Designing a nanobody against a bacterial Xre family protein

Our target is a bacterial DNA-binding protein of the Xre family, and the sequence may represent just one domain of it. The site combines helices near its N-terminus, the loop between them, a later helix end and part of the proline-rich tail.

The target sequence: MPGKIGNHIRQLRFAHGQMTQEALAQAVGITRQTVIALEAERYAPSLDLALRLAAEFGIGVDRVFFRRDADGMPPAPLPTEPTT

The binder is a nanobody of 126 residues, which starts as: QVQLQESGGGLVAAGGSLRLSCAASGNPISDYVVGWYRQAPGKERELVASIFRSGSTSYADSVKGRFTISRDNAKNTVYLAMASLKPEDTAVYYCAAKSYRDVTIGVPPDRIFKYWGQGTQVTVSS

Predicted complex (target, then binder):
């Protein structure tokens, strides 16, 4: 019974200057424990919180959060650095 | 295309303070995540502080409580205020920036930031 809403928060934090969970929590007005729960997919955020998280990363909310469908697969992944 | 220039390095006695500046040109610094790295002779480059879109900050454990990163958008400049300096803080300090629109993930820590200054030397004497 995978979670219904997946996210890229952990990857985005690291890609955005190795942002800590505490720094993200401060930025969007939640606790560090809530960030931990979001990353573990134990908690689906409200739309308002999802929009505030996306704003901190400077991208659309659909690039941060996605619905896992019947396959459990995320949508198209975020870009990665070209393989060496 | 942002260009970064550090200044404010120098020689300071242990226990002293120093403020580094990272002046940006070409683009508003507010469009970037900005970090300060340092590299001591014979050591790997270390990220010591970052400032994010909202103004929230992160610090390496080795500098927490002693260093403060801040941003002045009107001057297009990011600062690193360093207090209670120790000889082990001796290093070349680099300002680095990454555009908020660059959503690339899986990047090794030393390649997260695309734009770099030339570095400024900080030497802390005992």
């Amino acid at each position: 019974m995978p979670g219904k809403i997946g996210n890229h928060i952990r990857q985005l934090r690291f890609a955005h200057g190795q942002m800590t969970q505490e720094a993200l929590a401060q930025a969007v007005g939640i606790t560090r424990q809530t960030v931990i729960a979001l990353e573990a997919e134990r908690y689906a955020p409200s739309l308002d919180l999802a929009l505030r998280l996306a704003a901190e990363f400077g991208i659309g909310v659909d690039r941060v959060f996605f619905r896992r469908d019947a396959d459990g697969m995320p949508p198209a992944p975020l870009p990665t650095e070209p393989t060496t | 295309q942002v260009q970064l220039q550090e200044s404010g390095g120098g020689l300071v006695a242990a226990g002293g303070s120093l403020r580094l500046s990272c002046a940006a040109s070409g683009n508003p610094i507010s469009d970037y995540v900005v970090g300060w790295y340092r590299q001591a002779p014979g050591k790997e480059r270390e990220l010591v502080a970052s400032i994010f879109r909202s103004g929230s900050t992160s610090y390496a454990d080795s500098v927490k409580g002693r260093f403060t990163i801040s941003r002045d958008n009107a001057k297009n400049t990011v600062y690193l205020a360093m207090a209670s300096l120790k000889p082990e803080d001796t290093a070349v300090y680099y300002c680095a920036a990454k555009s908020y629109r660059d959503v690339t993930i899986g990047v090794p820590p030393d390649r997260i930031f695309k734009y770099w200054g030339q570095g400024t030397q900080v030497t802390v004497s005992s």

Numbering runs sequentially along each chain and follows no antibody scheme. Every structure and change in binding here comes from a computational prediction, and none has been measured. At the outset, the binder's CDR2 loop lies against target Ala23, Ala27 and Glu56, while CDR3 reaches from target His16 to the tail. Each trial is compared with the working design, the best so far, and the substitutions are always in the binder.

1. We begin with Ser56Gly, in CDR2. The serine hydrogen-bonds to the backbone of target Ala23 and rests against Ala27. The substitution is predicted to be damaging, and we keep the serine. The model cannot place the variant reliably, so there are no new contacts to inspect. Glycine has no hydroxyl and makes a loop more flexible, and either could matter.

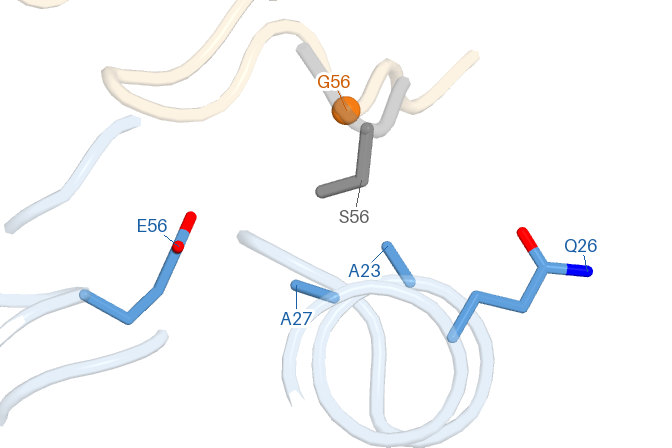
Ser56Gly is shown near target Ala23, Gln26, Ala27 and Glu56, with the old side chain in gray, the new one in orange and target residues in blue. Dashes in these pictures mark polar contacts in a single prediction; a bond that most other predictions lack is treated as absent in the text.

2. Next is Phe52Ile, also in CDR2, where the ring lies against target Gly17, Met19 and Ala23. This is predicted to be severely damaging, and phenylalanine stays. No dependable binding arrangement emerges. Isoleucine is hydrophobic too, but it probably cannot cover this patch as a broad, flat ring does.

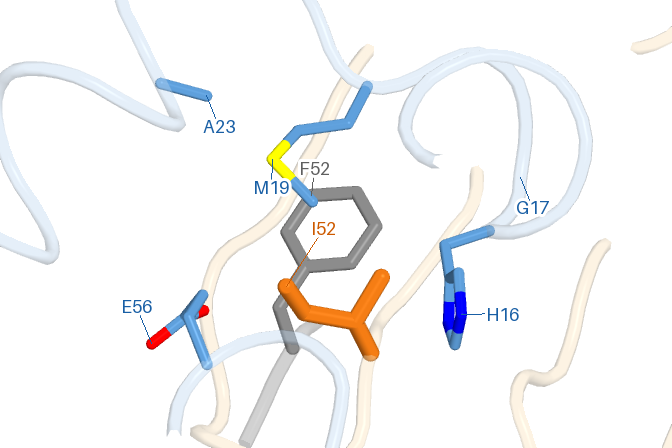
Phe52Ile is shown with target His16, Gly17, Met19, Ala23 and Glu56.

3. Ile105Tyr takes us to CDR3. The isoleucine touches target Gln11 and Leu78, and its backbone hydrogen-bonds to that of Pro79. The change is predicted to be tolerated, without a gain, so we do not adopt it. Tyrosine keeps those contacts and adds a hydrogen bond to the Leu78 backbone, while some contacts elsewhere slip. There seems to be room for a larger side chain here.

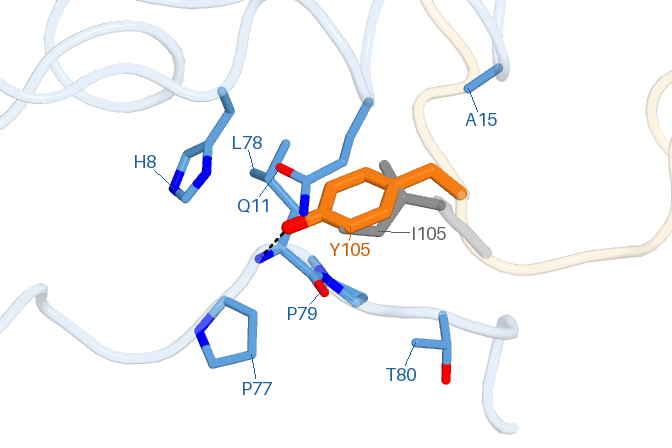
Ile105Tyr is shown with target residues including Gln11, Leu78 and Pro79.

4. Pro108Val replaces a CDR3 proline that only grazes target Glu81. The prediction is that this is damaging, and the proline remains. The variant's position on the target is uncertain. So faint a contact hardly explains the loss; perhaps the proline's rigid ring helps shape the loop.

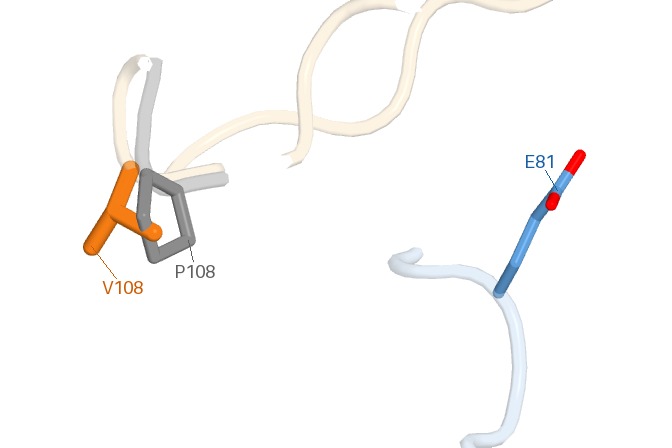
Pro108Val is shown beside target Glu81.

5. With Phe52Pro we return to the ring that covers target Gly17, Met19 and Ala23. Proline is predicted to be highly damaging and is discarded. Again the model finds no convincing complex. As with isoleucine, the aromatic surface is gone, and proline may also distort the CDR2 backbone.

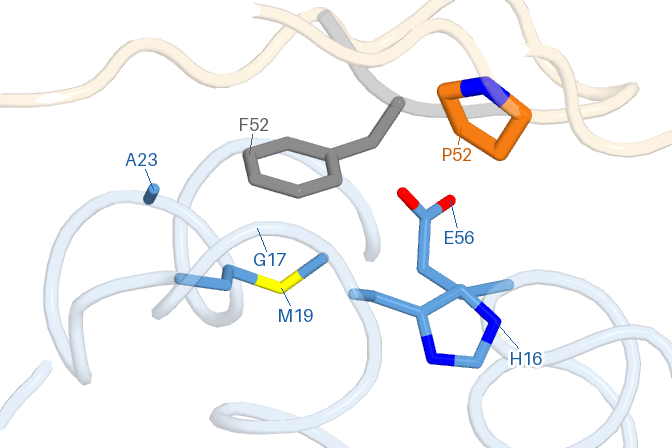
Phe52Pro is shown with target His16, Gly17, Met19, Ala23 and Glu56.

6. Tyr100Pro replaces a CDR3 tyrosine that leans on target His16. Here the substitution is predicted to be tolerated, leaving binding about level, and the working design is unchanged. Proline still touches His16, and binder Phe52 now reaches it too, although binder Arg53 and Ser54 lose hydrogen bonds to target Glu56. The tyrosine ring appears dispensable.

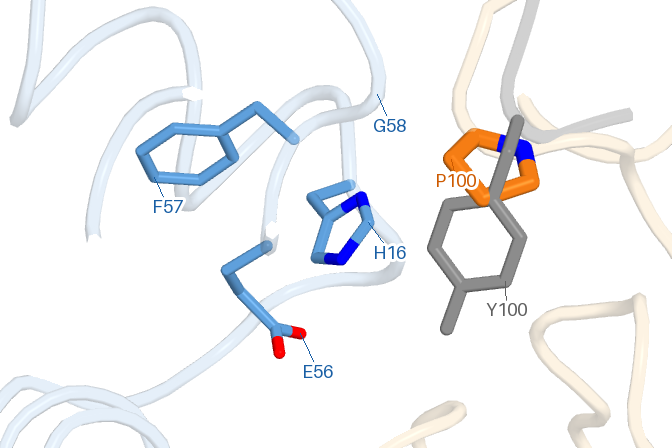
Tyr100Pro is shown with target His16, Glu56, Phe57 and Gly58.

7. Thr57Ala shortens a CDR2 residue that just brushes target Ala23 and Gln26. This is predicted to be advantageous, and Ala57 enters the working design. Alanine keeps only the faint touch on Ala23, so the contacts do not explain the gain. A smaller side chain might let its neighbours settle better against the helix.

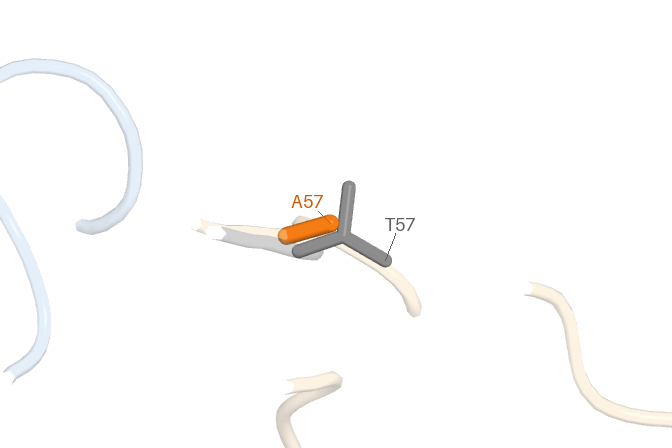
Thr57Ala is shown with no target residue close enough to draw.

8. Arg101Gly removes a long, positive CDR3 side chain that has no lasting contact with the target. Its removal is predicted to be tolerated, with no real change, and is not carried forward. The glycine lightly skims target Phe57, Gly58 and Ile59. The arginine seems to contribute little on balance.

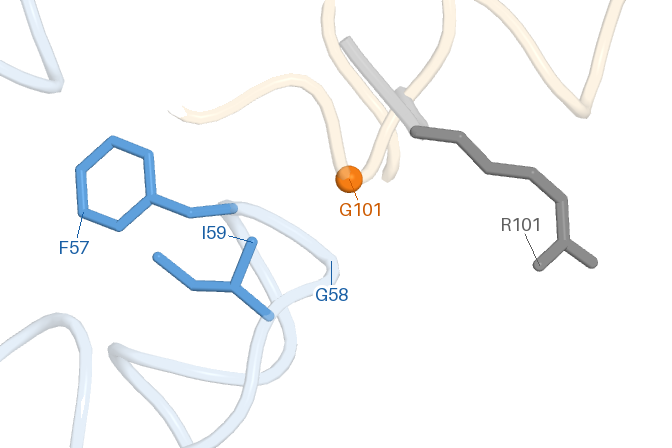
Arg101Gly is shown with target Phe57, Gly58 and Ile59.

9. Now consider Ser56Thr + Ser58Pro + Arg111Thr. In the working design, Ser56 hydrogen-bonds to the backbone of target Ala23 and touches Ala27, Ser58 hydrogen-bonds to target Thr20, and Arg111 in CDR3 has no stable partner. The combination is predicted to be very damaging, and none of it is kept. No reliable complex is found. Proline cannot reproduce serine's hydrogen bonding, and threonine may crowd the helix, but we cannot single out a cause.

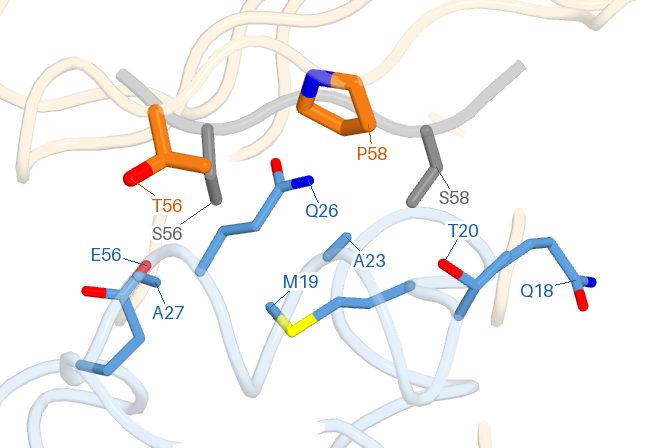
Ser56Thr and Ser58Pro are shown with target residues including Thr20, Ala23 and Ala27.

10. Tyr100Pro + Arg101Gly + Arg111Lys alters CDR3, where the tyrosine rests on target His16 and neither arginine holds a steady contact. Together they are predicted to be advantageous, and all join the working design. Pro100 and Gly101 only skim the surface around target Phe57 and Gly58, and Lys111 remains unengaged. Elsewhere, binder Phe52 and Lys98 gain contact with target His16, and binder Val103 with target Leu12, while CDR2 loosens at target Glu56 and Ala27. The loop may be seating differently. The first two substitutions were neutral alone and the third is untested alone, so the credit belongs to the set.

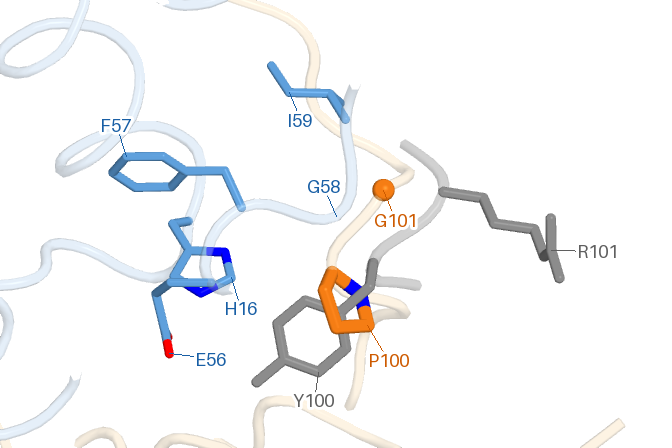
Tyr100Pro and Arg101Gly are shown with target His16, Glu56, Phe57, Gly58 and Ile59.

11. Ser58Asn + Ile105Leu + Phe113Met spans both loops. Ser58 hydrogen-bonds to target Thr20, Ile105 touches target Gln11, and Phe113 lies on target Gly17. This set is predicted to be damaging, so we leave it behind. Asparagine keeps the bond to the Thr20 backbone but loses the one to its side chain, leucine touches Gln11 and Leu78, and methionine fails to hold Gly17. Those losses may outweigh the contacts gained elsewhere, though the individual effects cannot be separated.

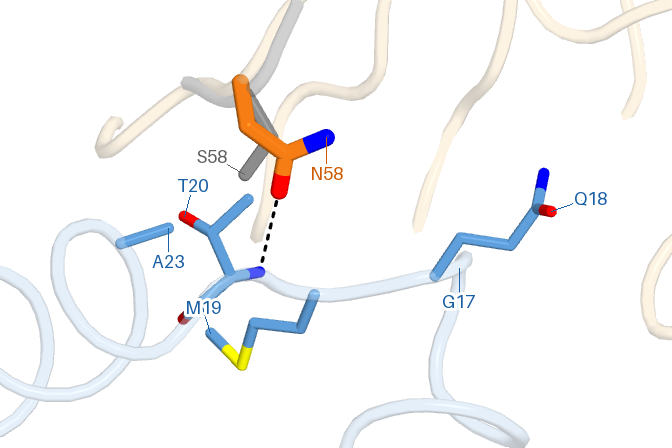
Ser58Asn is shown with target Gly17, Gln18, Met19, Thr20 and Ala23.

12. Phe52Val replaces the ring that now spans target His16, Gly17, Met19 and Ala23. Valine is predicted to be strongly damaging, and Phe52 is retained. The model gives no trustworthy placement. This fits the earlier trials at this position: a compact aliphatic side chain probably leaves much of the patch uncovered.

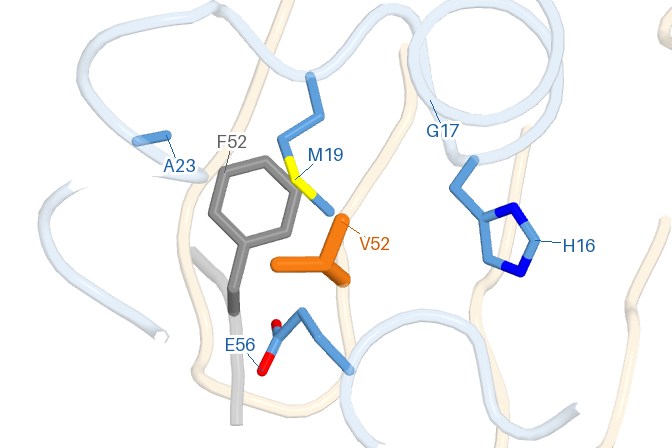
Phe52Val is shown with target His16, Gly17, Met19, Ala23 and Glu56.

13. In Ser50Asn + Phe52Leu + Val103Ile, the serine being replaced hydrogen-bonds to the backbone of target Gly17, the phenylalanine covers the adjoining patch, and the valine meets target Leu12. The result is predicted to be severely damaging, and we adopt none of it. The complex is too uncertain to read. Given the single substitutions at position 52, losing the ring is a likely cause, but the other changes may contribute.

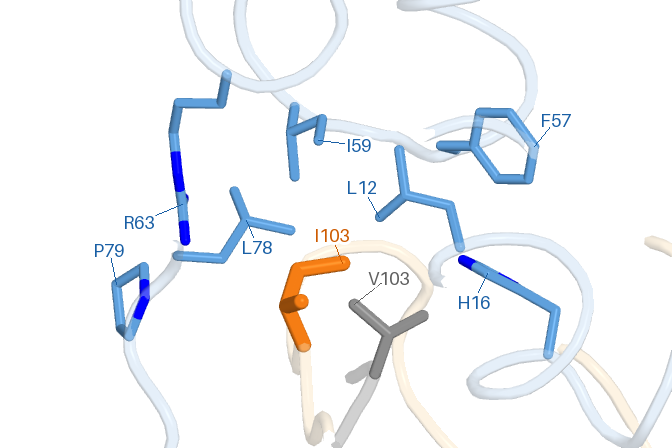
Val103Ile is shown with target residues including Leu12, His16, Phe57 and Ile59.

14. Ser99Glu puts a negative charge at a CDR3 position with no persistent target contact. The substitution is predicted to be advantageous and becomes part of the working design. Glutamate makes no steady contact either, but binder Val103 now also touches target Ala15 and His16. The benefit may therefore be indirect, through the shape or charge of the loop.

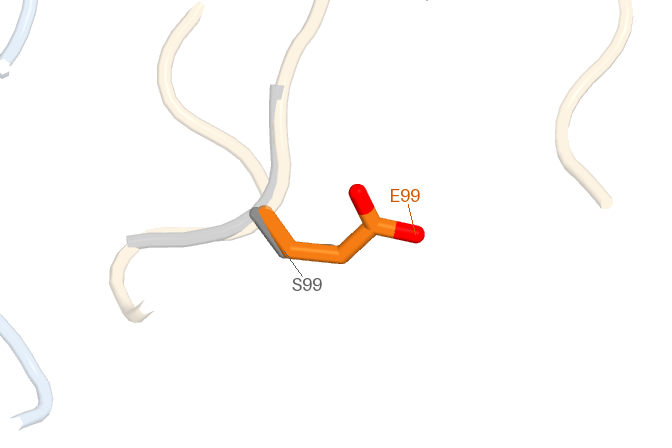
Ser99Glu is shown with no target residue near enough to draw.

15. Ile105Lys changes a side chain that now nestles against target Gln11, Leu12 and Pro79. A heavily damaging effect is predicted, and isoleucine stays. The model cannot settle on a bound arrangement. Since tyrosine was tolerated earlier, size alone is an unlikely explanation; more plausibly, a charge is unwelcome in this largely nonpolar spot.

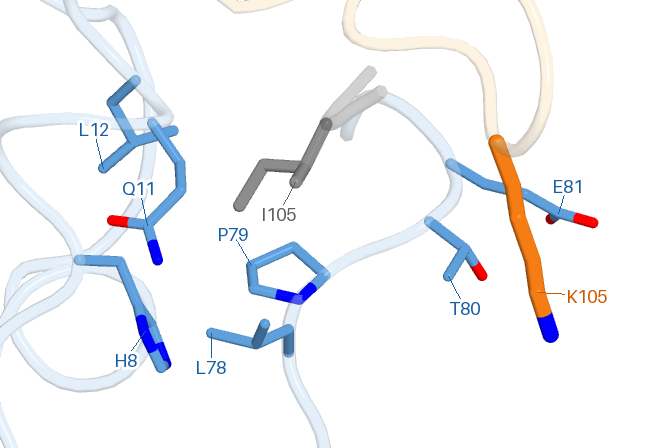
Ile105Lys, laid onto the earlier design's pose, is shown with target residues including Gln11, Leu12, Leu78 and Pro79.

16. Lys98Thr shortens a CDR3 side chain that lies against target His16. This is predicted to be very damaging, so we keep the lysine. Threonine has no stable target contact. Binder Val33 and Pro100 pick up His16, but binder Val103 loses target Leu12, His16 and Ile59. Lysine's long chain may both cover the histidine and support the loop that positions Val103.

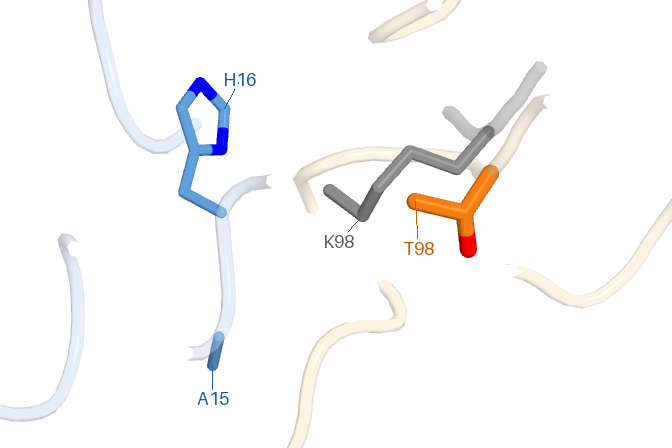
Lys98Thr is shown with target Ala15 and His16.

17. Arg53Tyr replaces a CDR2 arginine that hydrogen-bonds to the backbone of target Ala55. Tyrosine is predicted to be damaging and is not retained. It touches target His16, Glu56 and Phe57, and its backbone hydrogen-bonds to Glu56, but the Ala55 bond disappears and binder Val103 loses target Ala15 and His16. The new contacts apparently do not repay what is displaced.

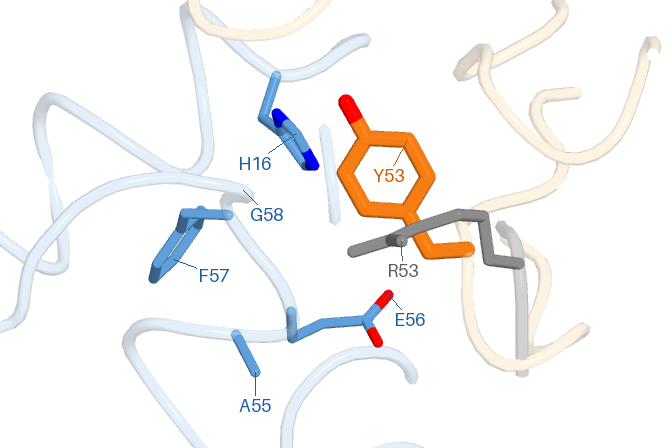
Arg53Tyr is shown with target His16, Ala55, Glu56, Phe57 and Gly58.

The best design overall is the one from trial 14, carrying Thr57Ala + Ser99Glu + Tyr100Pro + Arg101Gly + Arg111Lys. It is predicted to bind far better than the starting nanobody, although confidence in its modelled interface is only moderate.

Its sequence: QVQLQESGGGLVAAGGSLRLSCAASGNPISDYVVGWYRQAPGKERELVASIFRSGSASYADSVKGRFTISRDNAKNTVYLAMASLKPEDTAVYYCAAKEPGDVTIGVPPDKIFKYWGQGTQVTVSS

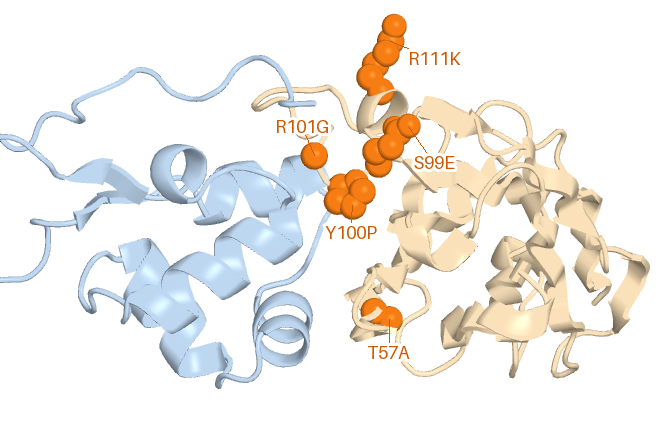
The final complex is shown with the target in pale blue, the binder in pale orange and the side chains that differ from the start as orange spheres.

So what does this target want from a binder? The predictions favor an aromatic ring at binder position 52, spread over target His16, Gly17, Met19 and Ala23; phenylalanine is the only one examined. Around it, they favor small hydrogen-bonding side chains, with Ser50, Ser56 and Ser58 meeting target Gly17, Ala23 and Thr20, though only Ser56 was changed alone. Arginine is preferred to tyrosine at binder position 53, where it reaches the backbone of target Ala55.

In CDR3, the predictions favor the long Lys98 against target His16 and a bulky, uncharged residue at position 105 beside target Gln11, Leu12 and Pro79. Binder Val103 fills the nonpolar area around target Leu12, Ala15 and Ile59, and its contacts grow in the later gains and shrink in the losses at positions 98 and 53.

The predicted gains come from the margins of the interface: alanine at 57, glutamate at 99, and Pro100, Gly101 and Lys111 as a set. The changes to avoid, on these predictions, are trading Phe52 for an aliphatic residue, shortening Lys98, putting lysine at 105, and giving up Pro108 for valine or Ser56 for glycine.